Scientist: The target is a DUF6894 domain-containing protein from an unclassified Mesorhizobium.

Target sequence: MNRYFFDVYNSDGQVLDDDGQFFESRDRARAEALRILHDIARDEMPDRDLVKLTVKVRSDGGAQMFEASLILTSGWSA

Starting antibody Fv, each chain numbered sequentially: VH: QVQLVQSGAEVKKPGSSVKVSCKASGYTYGISAFHWVRQAPGQGLEWMGWIRAFFGTEQYNEKFKGRVTITADKSTSTAYMELSSLRSEDTAVYYCARNEEGFMYWGQGTTVTVSS VL: DIQMTQSPSSLSASVGDRVTITCKASQNINNNLAWYQQKPGKAPKSLISSASTLASGVPSRFSGSGSGTDFTLTISSLQPEDFATYFCQQRGSSSSTFGQGTKVEIK

A model of the two together, with the target as the first chain:
């Protein structure tokens, strides 16, 4: 079991995870980051043409080990 | 600085349940976990569990398995701890706490007395 | 669970004395250790995080050291307001645990 921290970034700024959470492996932490990203995107449906949401995973030593982003772009077709 | 305000003292009968609230205000908001810790009279501190409301996860100390439920309302920055099937040994002060940059900020405590 | 053993359980000391309190973890927790002060009838107060990082507003007479399994809280010159119970907490596993506490009594 190792501890991983999930920092969240959006167009308004960042929120750092001070608590972290323990997982069996970094693959489990990666899966959690993707789940968090999905949940944020579902709950934050902006009316902008470009939106970027990012979750960065840090190890207990502070090094970033994984990053995932959802990018929404939209536009009318000619 | 974060401030945590807990609900008032409770006197309960054995076999009943208690639900303690903890409202966070100030700088910290959103992703910090709410920790619950209790202290029986003259005893040390005992970690009960946490809720990471922003991340949708919680964890409990195995000692309280099946008797403790921790919930949160993100819109009001309030956490709740419910302890069921109360016994006299559950008489304690119940604290909530939040971690900010490695340091825990504690609520004022809620005294729960379980007596017949 | 990781067991935390504090020593001593209580001590008596005079104002100006150097006080040393130790915590031993049953497993390696790196530097994931915090120290707390608790006065009667009050909530615990954070003193130290990450084994050695002093909280804002805590007097410099408090210091922490150690890593791995053996940790020490030192009060370099005991003051009357330092009469309290001190706890360590490990944060190196998914289920946190506290030491049993050390009551510091002023002679």
């Amino acid at each position: 079991m190792n501890r991983y921290f999930f920092d969240v970034y959006n167009s308004d700024g960042q929120v750092l995870d001070d608590d972290g959470q323990f997982f069996e492996s970094r693959d489990r932490a990666r899966a959690e980051a993707l789940r968090i990203l999905h949940d944020i995107a579902r709950d934050e449906m902006p009316d902008r043409d470009l939106v970027k949401l990012t979750v960065k995973v840090r190890s207990d030593g502070g090094a970033q080990m994984f990053e995932a982003s959802l990018i929404l772009t939209s536009g009318w077709s000619a | 600085q974060v401030q945590l305000v807990q609900s008032g003292a409770e006197v309960k009968k054995p076999g009943s349940s208690v639900k303690v609230s903890c409202k966070a205000s100030g700088y910290t908001y959103g992703i910090s976990a709410f920790h619950w810790v209790r202290q029986a009279p003259g005893q040390g501190l005992e970690w009960m569990g946490w809720i990471r409301a922003f991340f949708g996860t919680e964890q409990y100390n195995e000692k309280f398995k099946g008797r403790v439920t921790i919930t949160a309302d993100k819109s009001t920055s309030t956490a709740y701890m419910e302890l069921s099937s109360l016994r006299s040994e559950d008489t304690a002060v119940y604290y909530c706490a939040r971690n900010e940059e490695g340091f825990m900020y504690w609520g004022q405590g809620t005294t729960v007395t379980v007596s017949s | 669970d990781i067991q935390m053993t504090q020593s001593p359980s209580s001590l008596s000391a005079s104002v100006g004395d150097r006080v040393t309190i130790t915590c031993k973890a049953s497993q390696n927790i790196n530097n994931n250790l915090a120290w707390y002060q608790q006065k009667p009838g009050k909530a615990p107060k954070s003193l130290i995080s990450s084994a050695s990082t002093l909280a804002s507003g805590v007097p410099s007479r408090f210091s922490g050291s150690g890593s791995g399994t053996d940790f020490t809280l030192t009060i370099s010159s005991l003051q009357p307001e330092d009469f309290a119970t001190y706890f360590c907490q490990q944060r190196g596993s998914s289920s946190s645990t506290f030491g049993q506490g050390t009551k510091v009594e002023i002679k």

Colleague: All structures and binding effects here come from computer prediction, not laboratory measurement.

Scientist: The first round is light-chain R91Q+S93G, in CDR-L3. Arg91's backbone hydrogen-bonds to target Arg3, and Ser93 grazes target Phe22. What happens?

Colleague: The pair is predicted to be damaging. No reliable binding arrangement emerges, so contacts cannot explain why. The starting design remains the parent.

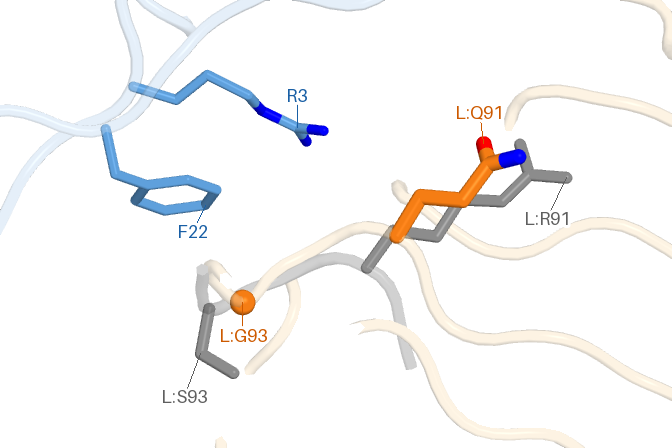
Light-chain R91Q+S93G near target Arg3 and Phe22, with old side chains gray, new ones orange and target residues blue. Throughout, dashed lines are the polar contacts of just the one model drawn; the text follows the consensus of the predictions, so the two can differ.

Scientist: What about light-chain G92F+S93E? Both old residues just brush target Phe22.

Colleague: That is predicted to be severely damaging, and we drop it. The antibody's placement is again uncertain. Added bulk or charge may disturb the loop, but that is a guess.

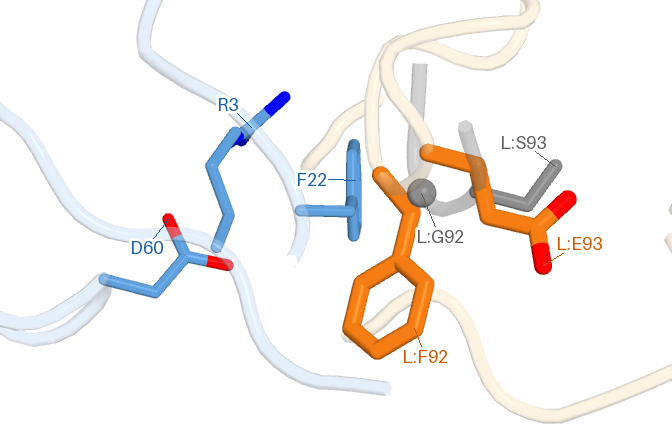
Light-chain G92F+S93E, overlaid on the parent's pose, with target Arg3, Phe22 and Asp60.

Scientist: Next is heavy-chain G30T with light-chain S94N. Gly30, in CDR-H1, has no consistent contact, while Ser94 rests against target Phe22.

Colleague: These are predicted to be advantageous, giving a new parent. Thr30 only skims target Val15. Asn94 stays against Phe22 and adds a hydrogen bond to its backbone. The longer amide's reach plausibly helps, though neither edit is isolated.

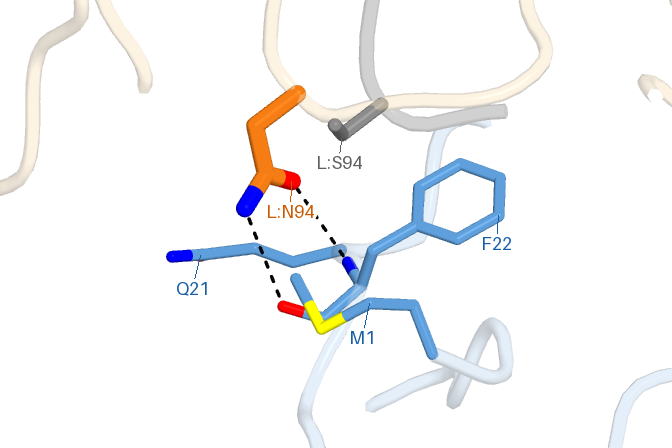
Light-chain S94N beside target Met1, Gln21 and Phe22.

Scientist: And heavy-chain I31W+N99W? Ile31 lies against target Val15 and Leu16, and Asn99, in CDR-H3, hydrogen-bonds to the backbone of target Asp18.

Colleague: The prediction is damaging, so the parent stands. Trp31 contacts target Val8 and Val15, but Trp99 loses the hydrogen bond and hardly reaches Asp18 and Asp19. A large, mostly nonpolar ring probably suits that acidic loop poorly.

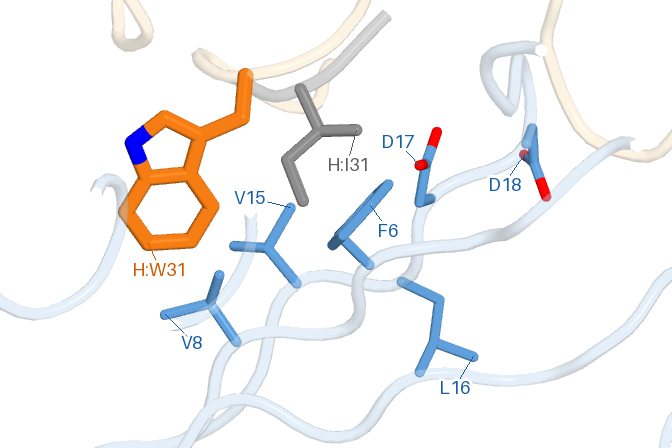
Heavy-chain I31W with target Phe6, Val8 and Val15 through Asp18.

Scientist: Consider heavy-chain T57Y with light-chain N94K. Thr57, in CDR-H2, lightly contacts target Gln21, Glu32 and Arg35. Asn94 has its bond to the Phe22 backbone.

Colleague: This combination is predicted to be damaging and is set aside. Tyr57 leans on Gln21 and Glu32 and hydrogen-bonds to the latter. Lys94 still touches Phe22 but lacks the backbone bond, a loss that may outweigh the tyrosine's gains.

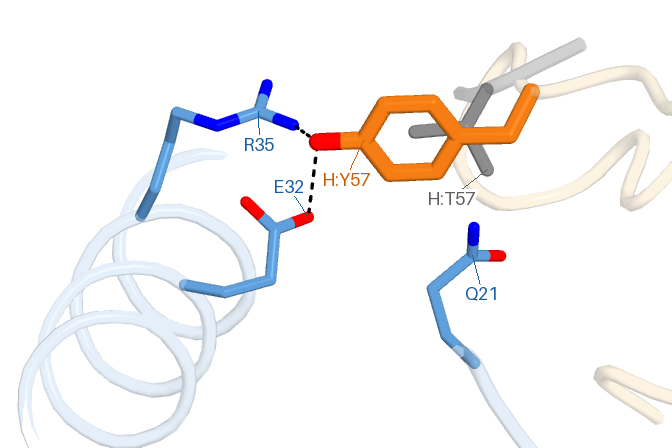
Heavy-chain T57Y near target Gln21, Glu32 and Arg35.

Scientist: How does heavy-chain Y29S+F54Y fare? Tyr29 has no lasting contact, and Phe54, in CDR-H2, covers target Val8 and Ile40.

Colleague: It is predicted to be advantageous and becomes the parent. Ser29 grazes target Val15 and Leu16, while Tyr54 keeps an aromatic ring on the same hydrophobic patch. The contacts change too little to explain the gain.

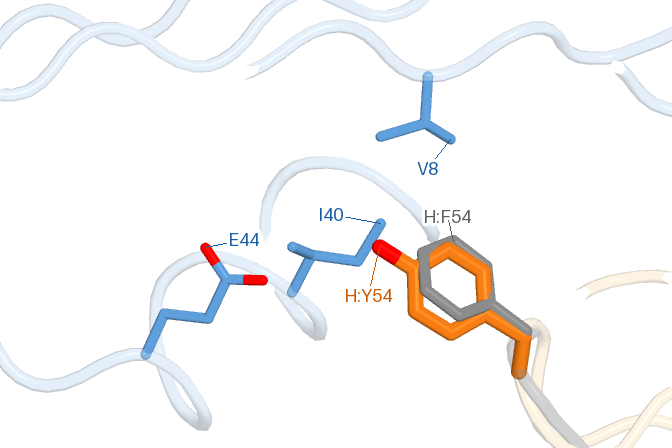
Heavy-chain F54Y with target Val8, Ile40 and Glu44.

Scientist: Now heavy-chain S32H+A33Y, in CDR-H1. Ser32 brushes target Asp18 and Asp19, and Ala33's backbone hydrogen-bonds to Asp19.

Colleague: Together they are predicted to be highly damaging, so we keep the parent. His32 finds no stable partner. Tyr33 hydrogen-bonds to target Asp17 and lies against Asp19, but the backbone bond disappears, as does heavy-chain Arg52's bond to the target Gly20 backbone. The extra bulk may displace the acidic loop.

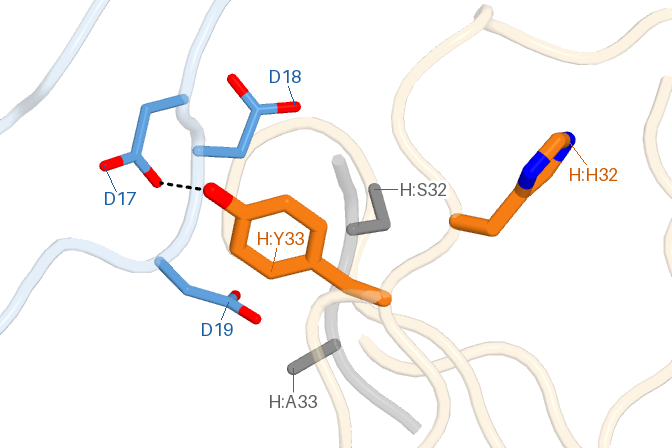
Heavy-chain S32H+A33Y beside target Asp17, Asp18 and Asp19.

Scientist: What of heavy-chain S32N with light-chain N94D? Ser32 skims the acidic loop, and Asn94 holds target Phe22.

Colleague: They are predicted to be tolerated, without displacing the parent. Asn32 hydrogen-bonds to target Asp18, perhaps offset by heavy-chain Arg52 losing its Gly20 bond. Asp94, similar in shape to asparagine, retains the Phe22 backbone bond and also contacts target Gln21.

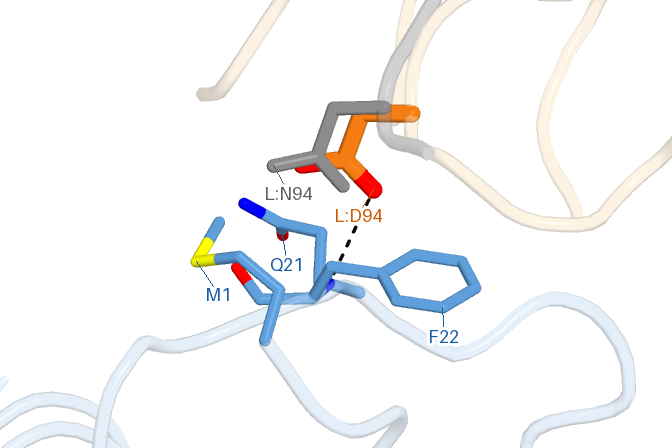
Light-chain N94D near target Met1, Gln21 and Phe22.

Scientist: Take heavy-chain F55G with light-chain R91L. Phe55 nestles against target Phe6, Asp17 and Ile36, with its backbone bonded to Arg35. Arg91's backbone bonds to target Arg3.

Colleague: The predicted effect is neutral, leaving the parent in place. Gly55 loses the ring contacts but keeps the Arg35 bond, which needs no side chain. Leu91 only grazes Arg3 and Phe22. New contacts from heavy-chain Trp50 and Arg52 to target Gln21 may compensate.

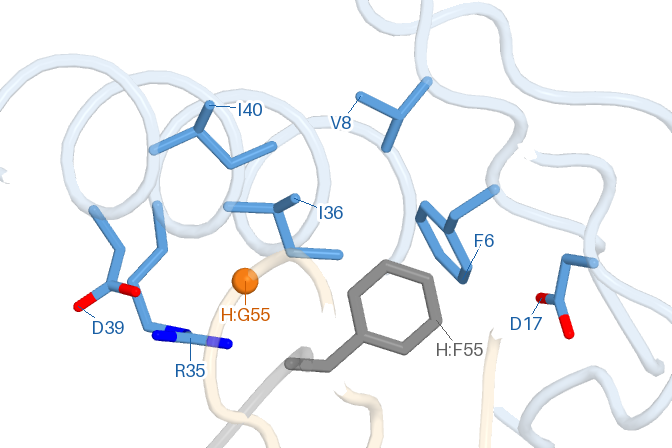
Heavy-chain F55G with target Phe6, Asp17, Arg35 and Ile36.

Scientist: And heavy-chain T30Y+N99H? Thr30 skims target Val15, while Asn99 hydrogen-bonds to target Asp19 and the Asp18 backbone.

Colleague: This is predicted to be tolerated, though we do not carry it forward. Tyr30 settles against Val15, and His99 bonds to Asp18's backbone and side chain. Histidine seems to preserve the polar pairing that tryptophan did not.

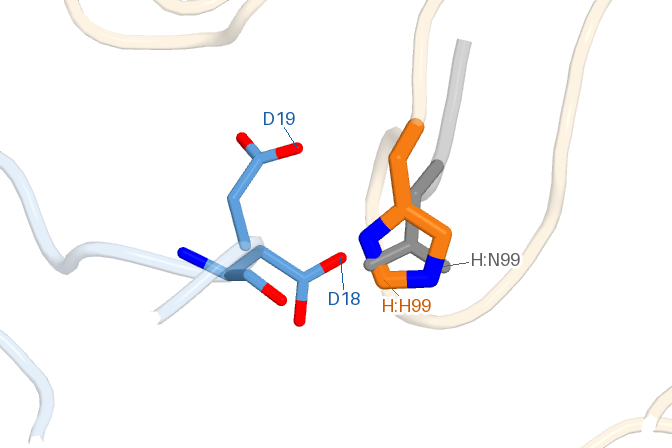
Heavy-chain N99H beside target Asp18 and Asp19.

Scientist: Then heavy-chain T30G+R52K. Thr30 has that faint Val15 contact. Arg52 forms a salt bridge with target Asp17 and bonds to the Gly20 backbone.

Colleague: Little change is predicted, and the parent stays. Gly30 still brushes Val15, and Lys52 reproduces both of arginine's interactions. That suggests a long, positively charged side chain is what counts at 52.

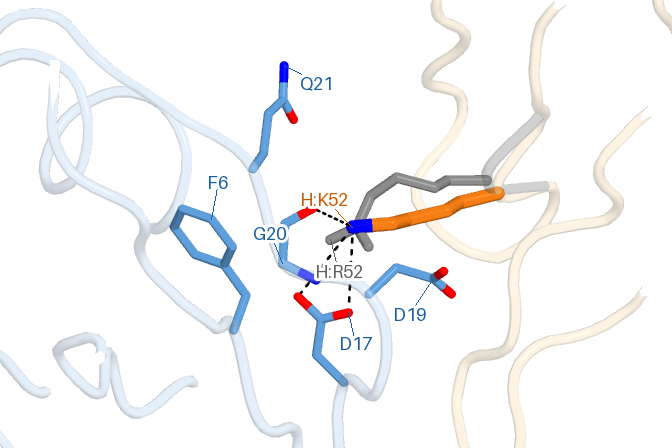
Heavy-chain R52K with target Asp17, Asp19, Gly20 and Gln21.

Scientist: What happens with heavy-chain F55W+T57I? Phe55 sits against target Phe6, Asp17 and Ile36, and Thr57 grazes target Gln21, Glu32 and Arg35.

Colleague: Those edits are predicted to be strongly damaging and are discarded. Trp55 bonds to the Phe6 backbone and spreads onto target Val15 and Leu16, while heavy-chain Ile31 loses its hold on Val15 through Asp17. The larger ring may crowd it out. Ile57 touches Gln21 but has no hydroxyl to offer.

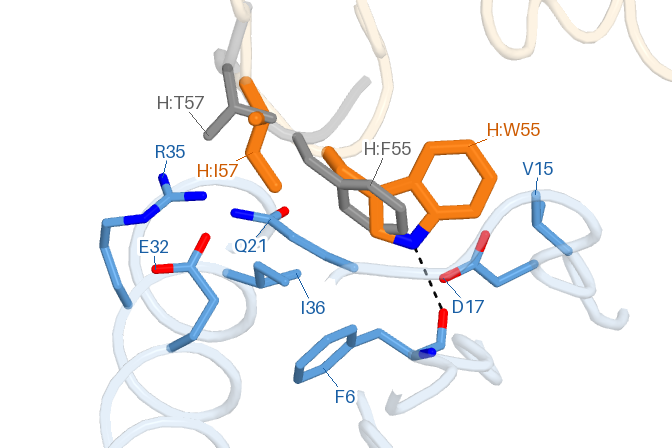
Heavy-chain F55W+T57I with target Phe6, Val15, Asp17, Gln21 and Ile36.

Scientist: How about heavy-chain I31A+T57S? Ile31 lies along target Val15, Leu16 and Asp17, and Thr57 has those same light contacts.

Colleague: The pair is predicted to be advantageous, and it becomes the parent. Ala31 makes only faint contacts, while Ser57 hydrogen-bonds to target Gln21. Heavy-chain Tyr54 now reaches Val15, heavy-chain Trp50 meets Gln21, and heavy-chain Glu100 no longer sits near the like-charged Asp18. Smaller side chains may let the surfaces settle together, though the credit cannot be divided.

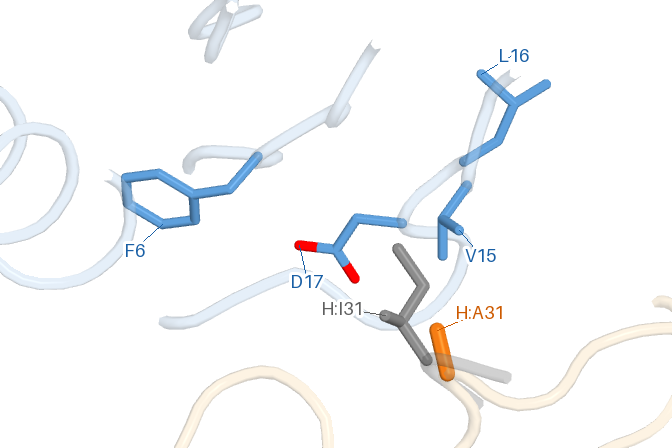
Heavy-chain I31A near target Phe6, Val15, Leu16 and Asp17.

Scientist: Next comes heavy-chain Y54R+S57D. Tyr54 covers target Val8, Val15 and Ile40, and Ser57 bonds to target Gln21.

Colleague: A severely damaging effect is predicted, so the parent holds. Arg54 makes only glancing contact with the hydrophobic patch, and Asp57 gives up the Gln21 bond and sits near target Glu32. Lost packing and charge repulsion could both contribute.

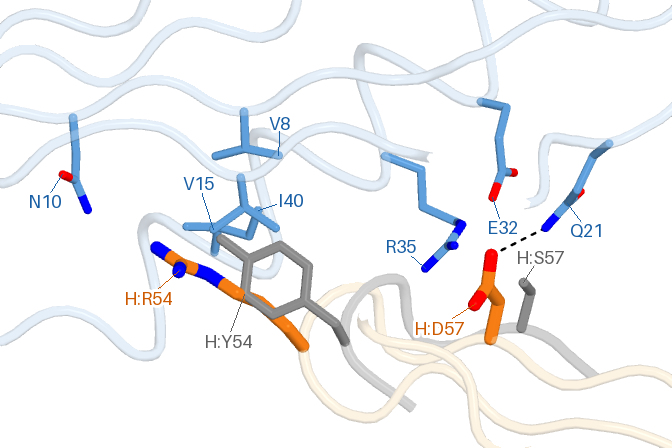
Heavy-chain Y54R+S57D with target Val8, Val15, Gln21, Glu32 and Ile40.

Scientist: And heavy-chain S29N+S57G? Ser29 brushes target Leu16, and Ser57 has its Gln21 bond.

Colleague: These are predicted to be very damaging, and are not kept. Asn29 gains a bond to the Leu16 backbone, but Gly57 merely skims target Arg35. Losing the Gln21 bond, or loosening CDR-H2 with glycine, may be responsible.

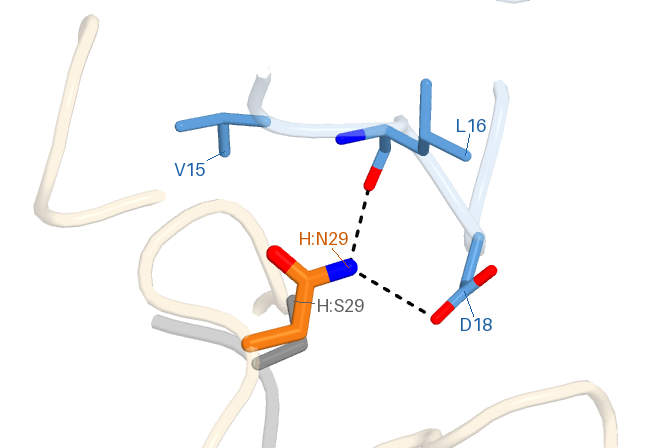
Heavy-chain S29N beside target Val15, Leu16 and Asp18.

Scientist: What does light-chain R91Q+S93G do on this parent? Arg91's backbone still bonds to target Arg3, and Ser93 grazes target Phe22.

Colleague: This time it is predicted to be tolerated, and the parent is retained. Gln91 keeps the backbone bond, and Gly93 still brushes Phe22. The intervening edits may have steadied the interface enough to absorb the pair.

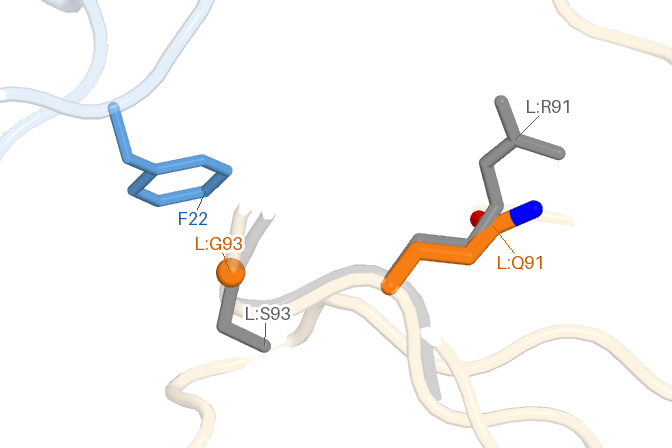
Light-chain R91Q+S93G near target Phe22.

Scientist: Which design comes out best?

Colleague: The one with heavy-chain Y29S+G30T+I31A+F54Y+T57S and light-chain S94N. It is predicted to bind far better than the start, with a confidently modelled interface.

Its sequence: VH: QVQLVQSGAEVKKPGSSVKVSCKASGYTSTASAFHWVRQAPGQGLEWMGWIRAYFGSEQYNEKFKGRVTITADKSTSTAYMELSSLRSEDTAVYYCARNEEGFMYWGQGTTVTVSS VL: DIQMTQSPSSLSASVGDRVTITCKASQNINNNLAWYQQKPGKAPKSLISSASTLASGVPSRFSGSGSGTDFTLTISSLQPEDFATYFCQQRGSNSSTFGQGTKVEIK

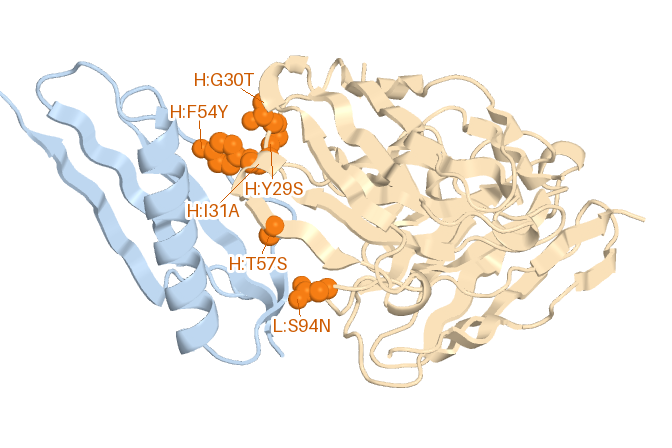
The final complex, with the target pale blue, the antibody pale orange and side chains that differ from the start as orange spheres.

Scientist: So what does this target want from a binder?

Colleague: The predictions favor an aromatic ring at heavy-chain 54 over target Val8, Val15 and Ile40, and a small hydroxyl at 57 facing Gln21, which heavy-chain Trp50 also contacts. Heavy-chain 55 bonds to target Arg35 through its backbone, and its phenylalanine ring appears replaceable.

Around the acidic loop, they favor arginine or lysine at heavy-chain 52 for Asp17, alanine at 33 with its backbone bonded to Asp19, a small residue at 31, and asparagine or histidine at 99. Heavy-chain framework Lys74 adds a salt bridge to target Asp43. Light-chain Asn32 and the backbone of 91 hold target Arg3, while asparagine or aspartate at 94 engages Phe22.

The edits came in pairs, so individual blame is uncertain. Still, the predictions argue against large rings at heavy-chain 31, 33 and 99 or light-chain 92, tryptophan at heavy-chain 55, positive charge on the hydrophobic patch, and bulk, negative charge or glycine at heavy-chain 57.